The starting design is a nanobody that sits against the response regulator inhibitor for tor operon, using all three CDR loops and part of its framework.

Target sequence: MQHELQPDSLVDLKFIMADTGFGKTFIYDRIKSGDLPKAKVIHGRARWLYRDHCEFKNKLLSRANG

Starting nanobody: EVQLVESGGGLVQPGGSLTLSCAASGFSVSDHPMAWYRQAPGKKRELVAGIWVLGTTTYMDSVKGRFTISRDNAKNSVYLQMNSLRAEDTAVYYCATYTTPGGNPDSTDGERLWGQGTLVTVSS

Here is the predicted structure of the unmutated complex.
């Protein structure tokens, strides 16, 4: 309830790190691999669409299959 | 020592319900994304449901509306409520962290902690 983000809401790197538990280096490596799109730069700050963050999370969880 | 222990599996009729439990020790479930996976004989292990650190959830399409993942931080446990069970839900169910407890947060997703699994059989 407190974090009712819409698919087109913008989130920053600290949010992605906090929600996933991964560090900055891991996340930028996933941008290089294409699992997460490059940030949009808005007023000099990196931002991602919340739906892209959610799709990224789904990709991470789904790849845990053996 | 970090550990995940699943329980609650068993034999159930189609349409029935089960609650799976995953008790964690050695780390806090509130600090790591947690998930349930399942593996049926001869099939790849597949994601069932996940709960992320900030509390949002992910479900595979075939279980959406029937299964609910939840977390109880006071009991350091994660649960999977399974309703309207079907024969295709028969599998060994595993609890896992997505990130490595006590590990480098920049590590690969291949360093997860897994439980031993609990068998769910849905049969008439």
């Amino acid at each position: 309830m407190q974090h009712e983000l819409q698919p087109d809401s913008l989130v920053d790197l600290k949010f992605i790190m906090a929600d996933t538990g991964f560090g900055k280096t891991f996340i930028y490596d996933r941008i290089k691999s294409g699992d997460l799109p490059k940030a949009k730069v808005i007023h000099g700050r990196a931002r991602w669409l919340y739906r892209d963050h959610c799709e990224f999370k789904n990709k991470l969880l789904s790849r845990a299959n053996g | 020592e970090v550990q995940l222990v699943e329980s609650g599996g068993g034999l159930v009729q189609p349409g029935g319900s089960l609650t799976l439990s995953c008790a964690a020790s050695g780390f806090s479930v509130s600090d790591h994304p947690m998930a349930w996976y399942r593996q049926a004989p001869g099939k790849k292990r597949e994601l069932v449901a996940g709960i992320w650190v900030l509390g949002t959830t992910t479900y595979m399409d075939s279980v959406k509306g029937r299964f609910t993942i939840s977390r109880d931080n006071a009991k350091n446990s994660v649960y999977l409520q399974m309703n309207s069970l079907r024969a295709e839900d028969t599998a060994v169910y595993y609890c896992a962290t997505y990130t490595t407890p006590g590990g480098n947060p920049d590590s690969t997703d291949g360093e997860r902690l897994w439980g031993q699994g609990t068998l769910v059989t849905v049969s008439s």

Numbering is sequential along each chain, not by an antibody scheme. CDR2 lies against the target's helical residues around Asp19 and Lys57, CDR3 reaches the target loop carrying Phe22, and the framework meets target Leu61 and Ala64. All structures and binding outcomes here are computed predictions, not measurements.

Each round swaps binder residues in the incumbent, the best design so far, and swaps carry forward only if the variant improves on it.

## Round 1

Problem: Trp52 touches target Thr20, Lys57, Leu60 and Leu61, while Tyr98 touches target Phe22, Leu60 and Leu61. Are Trp52Phe and Tyr98Pro together likely to harm binding?

Solution: Yes, they are likely very harmful, and no reliable pose emerges. Shrinking both central aromatics probably removes more packing than this interface can spare.

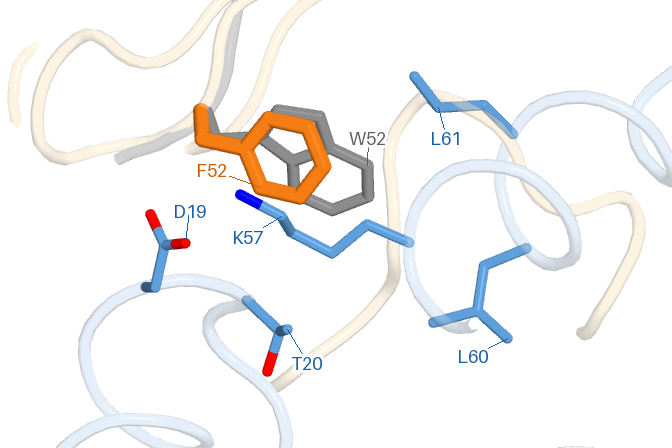
Trp52Phe on the incumbent's pose near target Thr20, Lys57 and Leu61, with the old side chain gray, the new one orange and target residues blue. Only one of the repeated predictions is pictured each time, with dashes for its possible hydrogen bonds; a bond that most other predictions lack is treated as absent in the text.

## Round 2

Problem: Thr56 hydrogen-bonds to target Lys57, and Tyr98 to the backbone of target Leu60. Is the Thr56Gln, Tyr98Thr variant worse at binding than the incumbent?

Solution: Yes, it is predicted to be far worse and cannot be placed with confidence. Losing the tyrosine ring may matter, but the swaps cannot be judged separately.

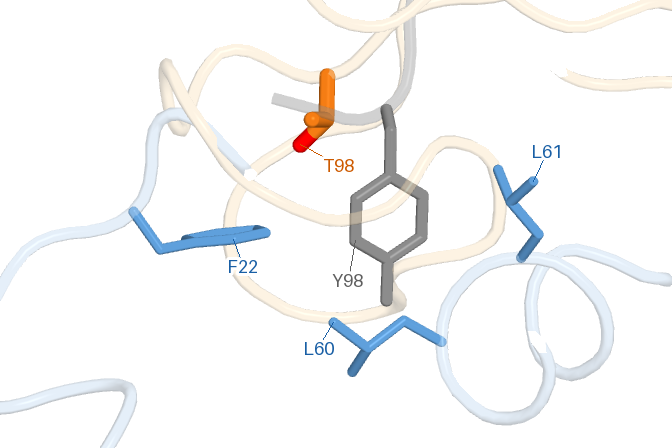
Tyr98Thr, overlaid on the incumbent's pose beside target Phe22, Leu60 and Leu61.

## Round 3

Problem: Arg112 hydrogen-bonds to target Leu60's backbone and rests against target Ala64. True or false: Arg112Lys would outperform the incumbent in binding.

Solution: False, the two are predicted to tie. Lysine only grazes target Arg63, suggesting that arginine's contacts add little.

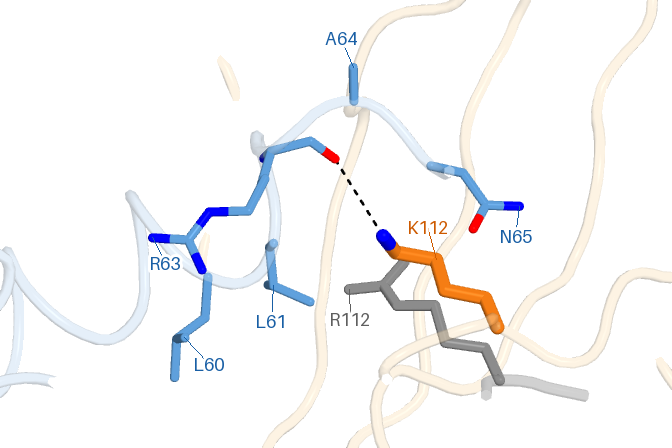
Arg112Lys beside target Leu60, Arg63 and Ala64.

## Round 4

Problem: Thr56 and Tyr98 still hydrogen-bond to target Lys57 and Leu60, respectively. Could Thr56Lys with Tyr98Phe cost the binder some grip?

Solution: Yes, the predicted grip loosens sharply, leaving no dependable pose. The new lysine may repel target Lys57, and phenylalanine lacks tyrosine's hydrogen-bonding hydroxyl. Either could contribute.

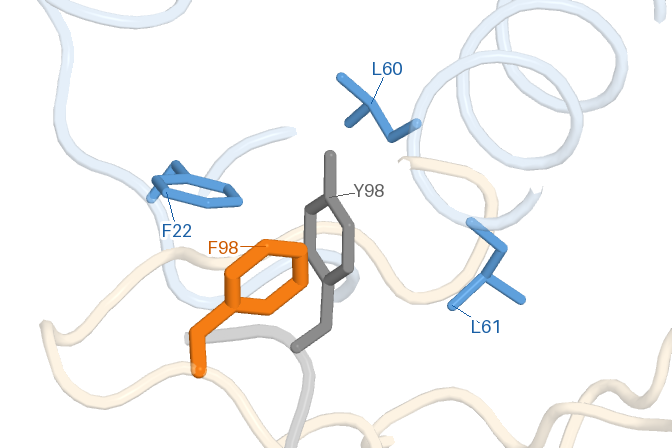
Tyr98Phe, overlaid on the incumbent's pose near target Phe22, Leu60 and Leu61.

## Round 5

Problem: Leu54 lies against target Phe15, Ala18 and Asp19, while Asp106 hydrogen-bonds to the target backbone at Thr25 and Phe26. Is the Leu54His, Asp106Thr variant a stronger binder than the incumbent?

Solution: No, it is predicted to be weaker. His54 hydrogen-bonds to target Asp19 but loses target Phe15, and Thr106 finds no steady partner. Both the lost nonpolar packing and the lost backbone bonds are plausible costs.

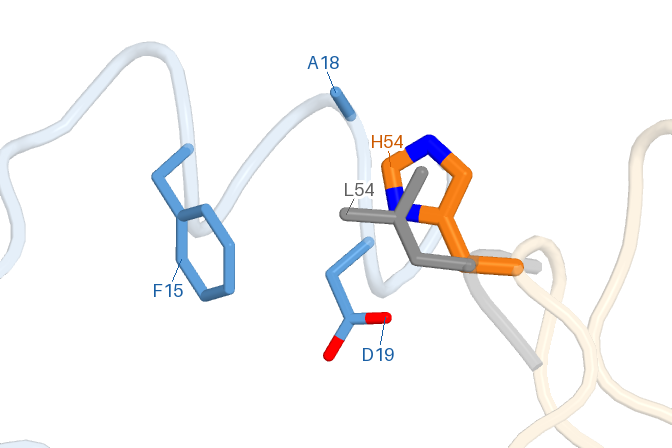
Leu54His beside target Phe15, Ala18 and Asp19.

## Round 6

Problem: Trp52 spans target Thr20, Lys57, Leu60 and Leu61, and Asp106 meets target Gly23, Thr25 and Phe26. Are Trp52His and Asp106Thr together likely to harm binding?

Solution: Yes, the predicted harm is large, with no trustworthy pose. Histidine, smaller and more polar, may cover the target's leucines poorly, though Asp106Thr could share the blame.

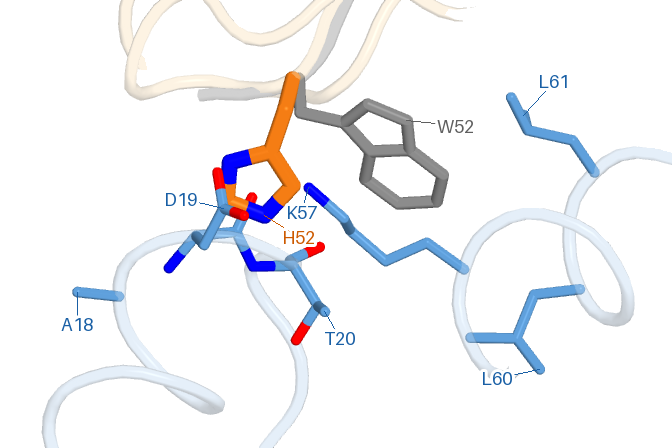
Trp52His on the incumbent's pose, near target Thr20, Leu60 and Leu61.

## Round 7

Problem: Trp52 bridges target Thr20 and the target helix bearing Leu60 and Leu61. Is the Trp52Leu variant worse at binding than the incumbent?

Solution: Yes, it is computed to be far worse, and its placement is uncertain. This lone swap suggests that hydrophobicity is not enough and that the site favors a broad, flat ring.

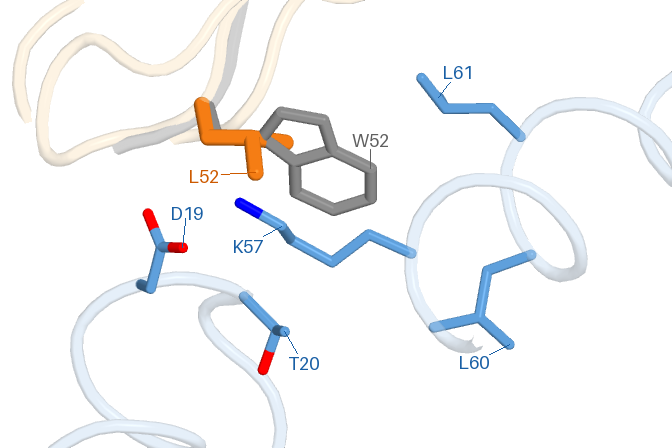
Trp52Leu on the incumbent's pose, near target Thr20, Lys57 and Leu61.

## Round 8

Problem: Leu54 contacts target Phe15, Ala18 and Asp19, while Pro105 rests on target Phe22 and shares a backbone hydrogen bond with target Gly23. True or false: Leu54Asn with Pro105Asn would outperform the incumbent.

Solution: False, it is expected to underperform. Asn54 loses target Phe15, and Asn105 trades proline's contacts for a bond to target Gly21's backbone. Small polar side chains probably suit the two target phenylalanines poorly.

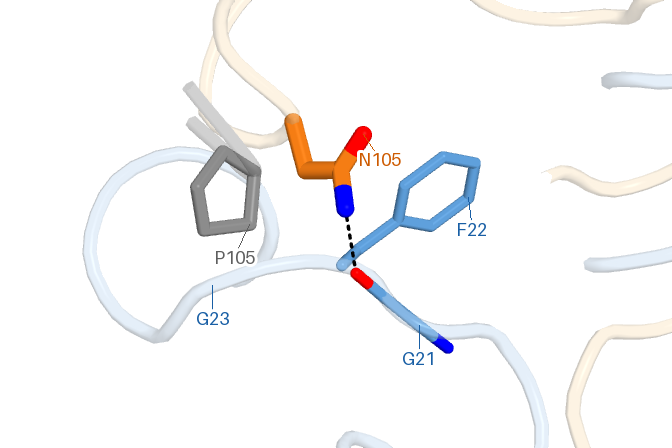
Pro105Asn beside target Gly21, Phe22 and Gly23.

## Round 9

Problem: Gly110, in CDR3, makes no lasting contact with the target. Could Gly110Leu cost the binder some grip?

Solution: No, the predicted grip tightens, and this variant becomes the incumbent. Leu110 nestles against target Phe22 and Phe26, probably burying aromatic surface that glycine cannot reach. Tyr98 also shifts, giving up its packing against target Phe22 and Leu60 and bonding to target Leu61's backbone.

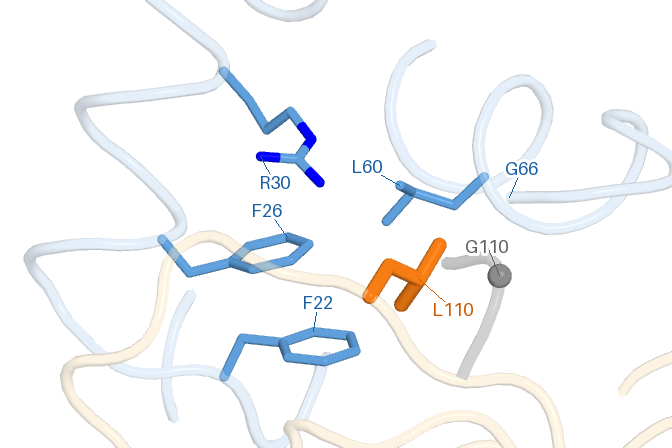
Gly110Leu near target Phe22 and Phe26, with the old binder laid onto the new pose.

## Round 10

Problem: Ala35, in CDR1, only brushes target Leu61. Is the Ala35Tyr variant a stronger binder than the incumbent?

Solution: No, it is modelled as weaker. Tyr35 gains no steady contact, while binder Tyr37 and Thr56 lose their hydrogen bonds to the target. The bulky ring may disturb its neighbors.

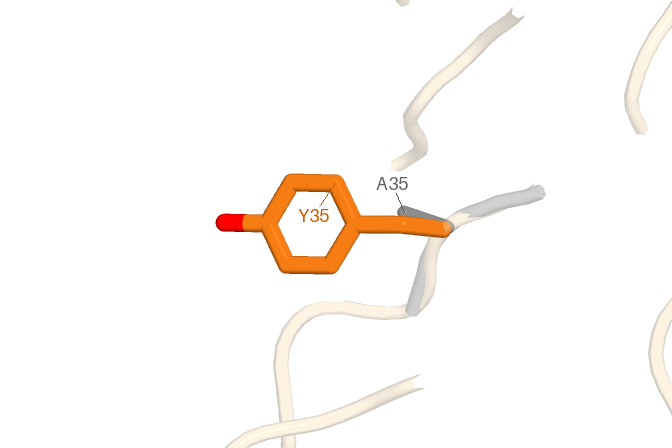
Ala35Tyr, with the old binder laid onto the new pose and no target residue close enough to draw.

## Round 11

Problem: Thr56 hydrogen-bonds to target Lys57, and Arg112 now bonds to the target backbone at Arg63 and Ala64. Are Thr56Phe and Arg112Phe together likely to harm binding?

Solution: No, they are likely very beneficial, and both carry forward. Phe56 lies against target Phe15 and Asp19, and Phe112 against target Arg63 and Ala64. Framework Lys44 and Arg45 also engage the target's C-terminal end. Broader packing apparently outweighs the lost hydrogen bonds, though neither swap can be credited alone.

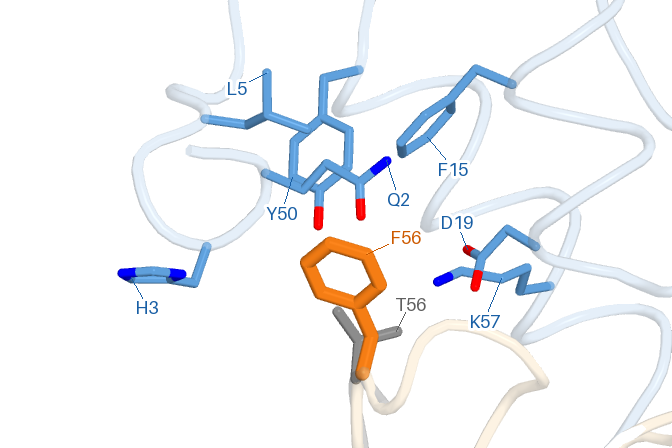
Thr56Phe among target Leu5, Phe15, Asp19 and Lys57.

## Round 12

Problem: Trp52 still touches target Thr20, Lys57, Leu60 and Leu61, while Tyr98 now meets target Leu61 and Ala64. Is the Trp52Phe, Tyr98Pro variant worse at binding than this incumbent?

Solution: No, it is predicted to be better and takes over. Phe52 contacts target Asp19, Lys57 and Leu61, and Pro98 contacts target Phe22 and Leu61. Binder Ala35, Phe56 and Leu110 gain packing too. The same pair fares badly in round 1, so the swaps adopted since probably anchor the binder enough for smaller residues to settle in.

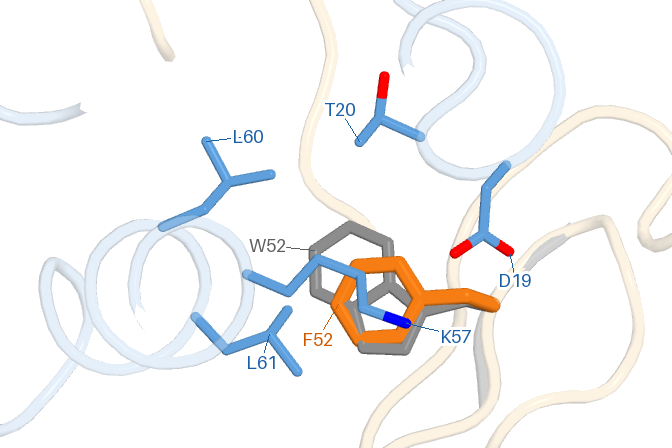
Trp52Phe beside target Asp19, Lys57 and Leu61.

## Round 13

Problem: Phe52 sits against target Asp19, Lys57 and Leu61. True or false: Phe52Tyr would outperform the incumbent in binding.

Solution: False, it is predicted to underperform by a wide margin. Tyr52 keeps those contacts and adds a hydrogen bond to target Lys57's backbone, but binder Phe56 leaves target Leu5 and Phe15 for target Cys54 and Lys57. Accommodating the hydroxyl seems to pull that neighboring ring off its nonpolar patch.

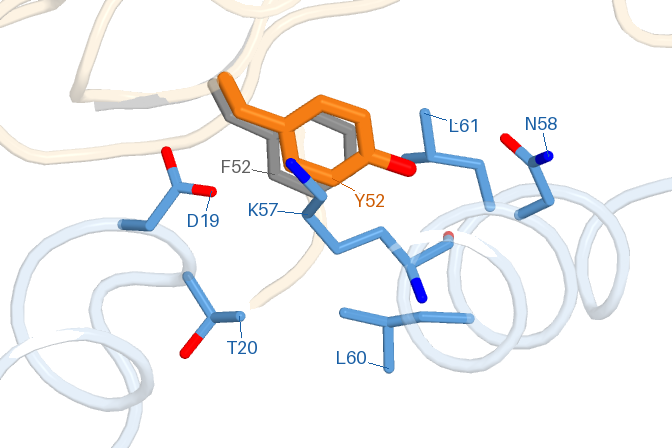
Phe52Tyr beside target Asp19, Lys57 and Leu61.

## Round 14

Problem: Phe52 touches target Asp19, Lys57 and Leu61, and binder Thr58 hydrogen-bonds to target Asn58. Could Phe52Ile with Thr58Tyr cost the binder some grip?

Solution: Yes, the modelled grip loosens greatly, and no convincing pose remains. Isoleucine, like leucine, may be a poor substitute for a ring, although Tyr58 could also crowd the interface.

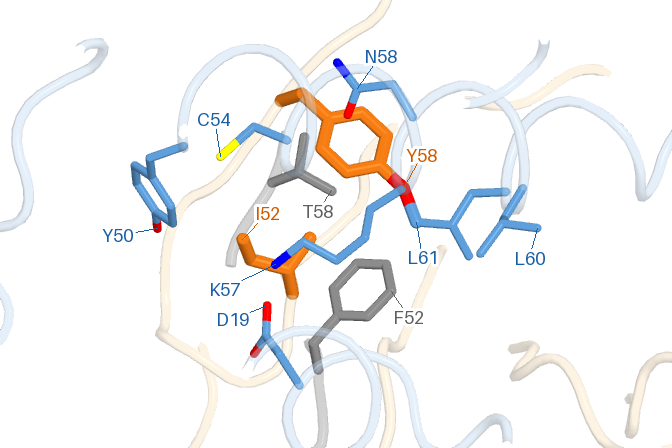
Phe52Ile and Thr58Tyr near target Asp19, Lys57, Asn58 and Leu61.

## Round 15

Problem: Thr108 rests against target Thr25 and Asp29, and Leu110 against target Phe22, Phe26, Leu60 and Arg63. Is the Thr108Trp, Leu110Ile variant a stronger binder than the incumbent?

Solution: No, it is predicted to be weaker. Trp108 keeps a backbone bond to target Arg30 and moves its packing there, while Ile110 retains only target Phe26 and Leu60. Tryptophan's bulk or isoleucine's branching near the backbone may spoil the fit.

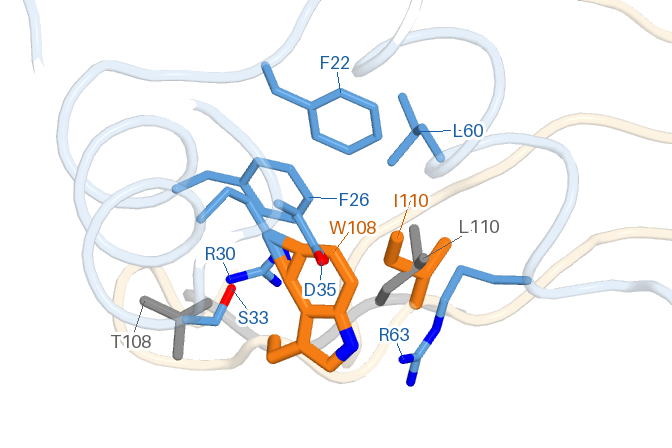
Thr108Trp and Leu110Ile near target Phe22, Phe26, Arg30 and Leu60.

## Round 16

Problem: Pro33, in CDR1, leans on target Thr20, and Ser107 just skims target Phe26. Are Pro33Lys and Ser107Met together likely to harm binding?

Solution: Yes, they are likely harmful. Lys33 bonds to target Thr20's backbone and reaches target Phe22, while Met107 remains peripheral. Binder Pro98 loses target Phe22 and binder Leu110 loses target Leu60, so the new contacts may displace better ones.

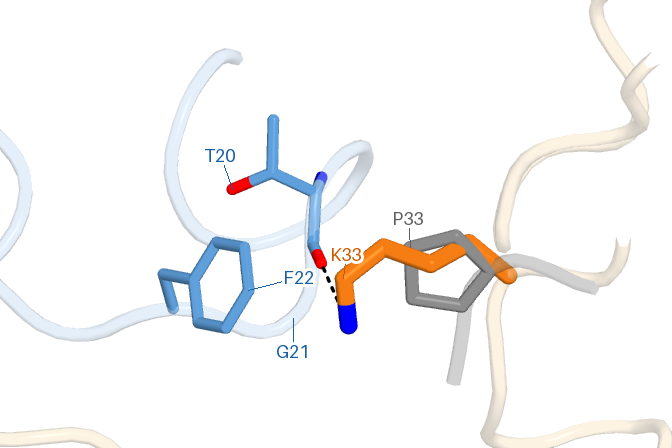
Pro33Lys beside target Thr20, Gly21 and Phe22.

## The best design

The round 12 variant is the overall best, predicted to bind far better than the start. It carries Trp52Phe, Thr56Phe, Tyr98Pro, Gly110Leu and Arg112Phe.

Final nanobody: EVQLVESGGGLVQPGGSLTLSCAASGFSVSDHPMAWYRQAPGKKRELVAGIFVLGFTTYMDSVKGRFTISRDNAKNSVYLQMNSLRAEDTAVYYCATPTTPGGNPDSTDLEFLWGQGTLVTVSS

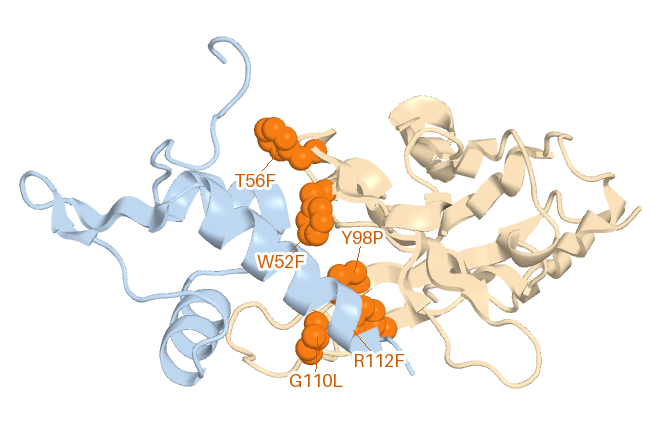
The final complex, with the target pale blue, the binder pale orange and side chains that differ from the start as orange spheres.

## What this target wants

The predictions favor well-fitted nonpolar packing. The clearest case is binder Leu110 against target Phe22 and Phe26. Phenylalanines at binder positions 56 and 112 are favored as a pair, one by target Leu5 and Phe15, the other by target Arg63 and Ala64. Binder position 52 does best with a largely nonpolar aromatic ring over target Leu61. Phenylalanine there, together with Pro98, is favored only in the design that already has the other three swaps.

The predictions also favor keeping binder Ala35 small and, less certainly because they change only in pairs, retaining Pro33, Leu54 and Thr108. They disfavor aliphatic side chains or tyrosine at position 52, and polar swaps that gain a hydrogen bond at the expense of packing against the target's phenylalanines.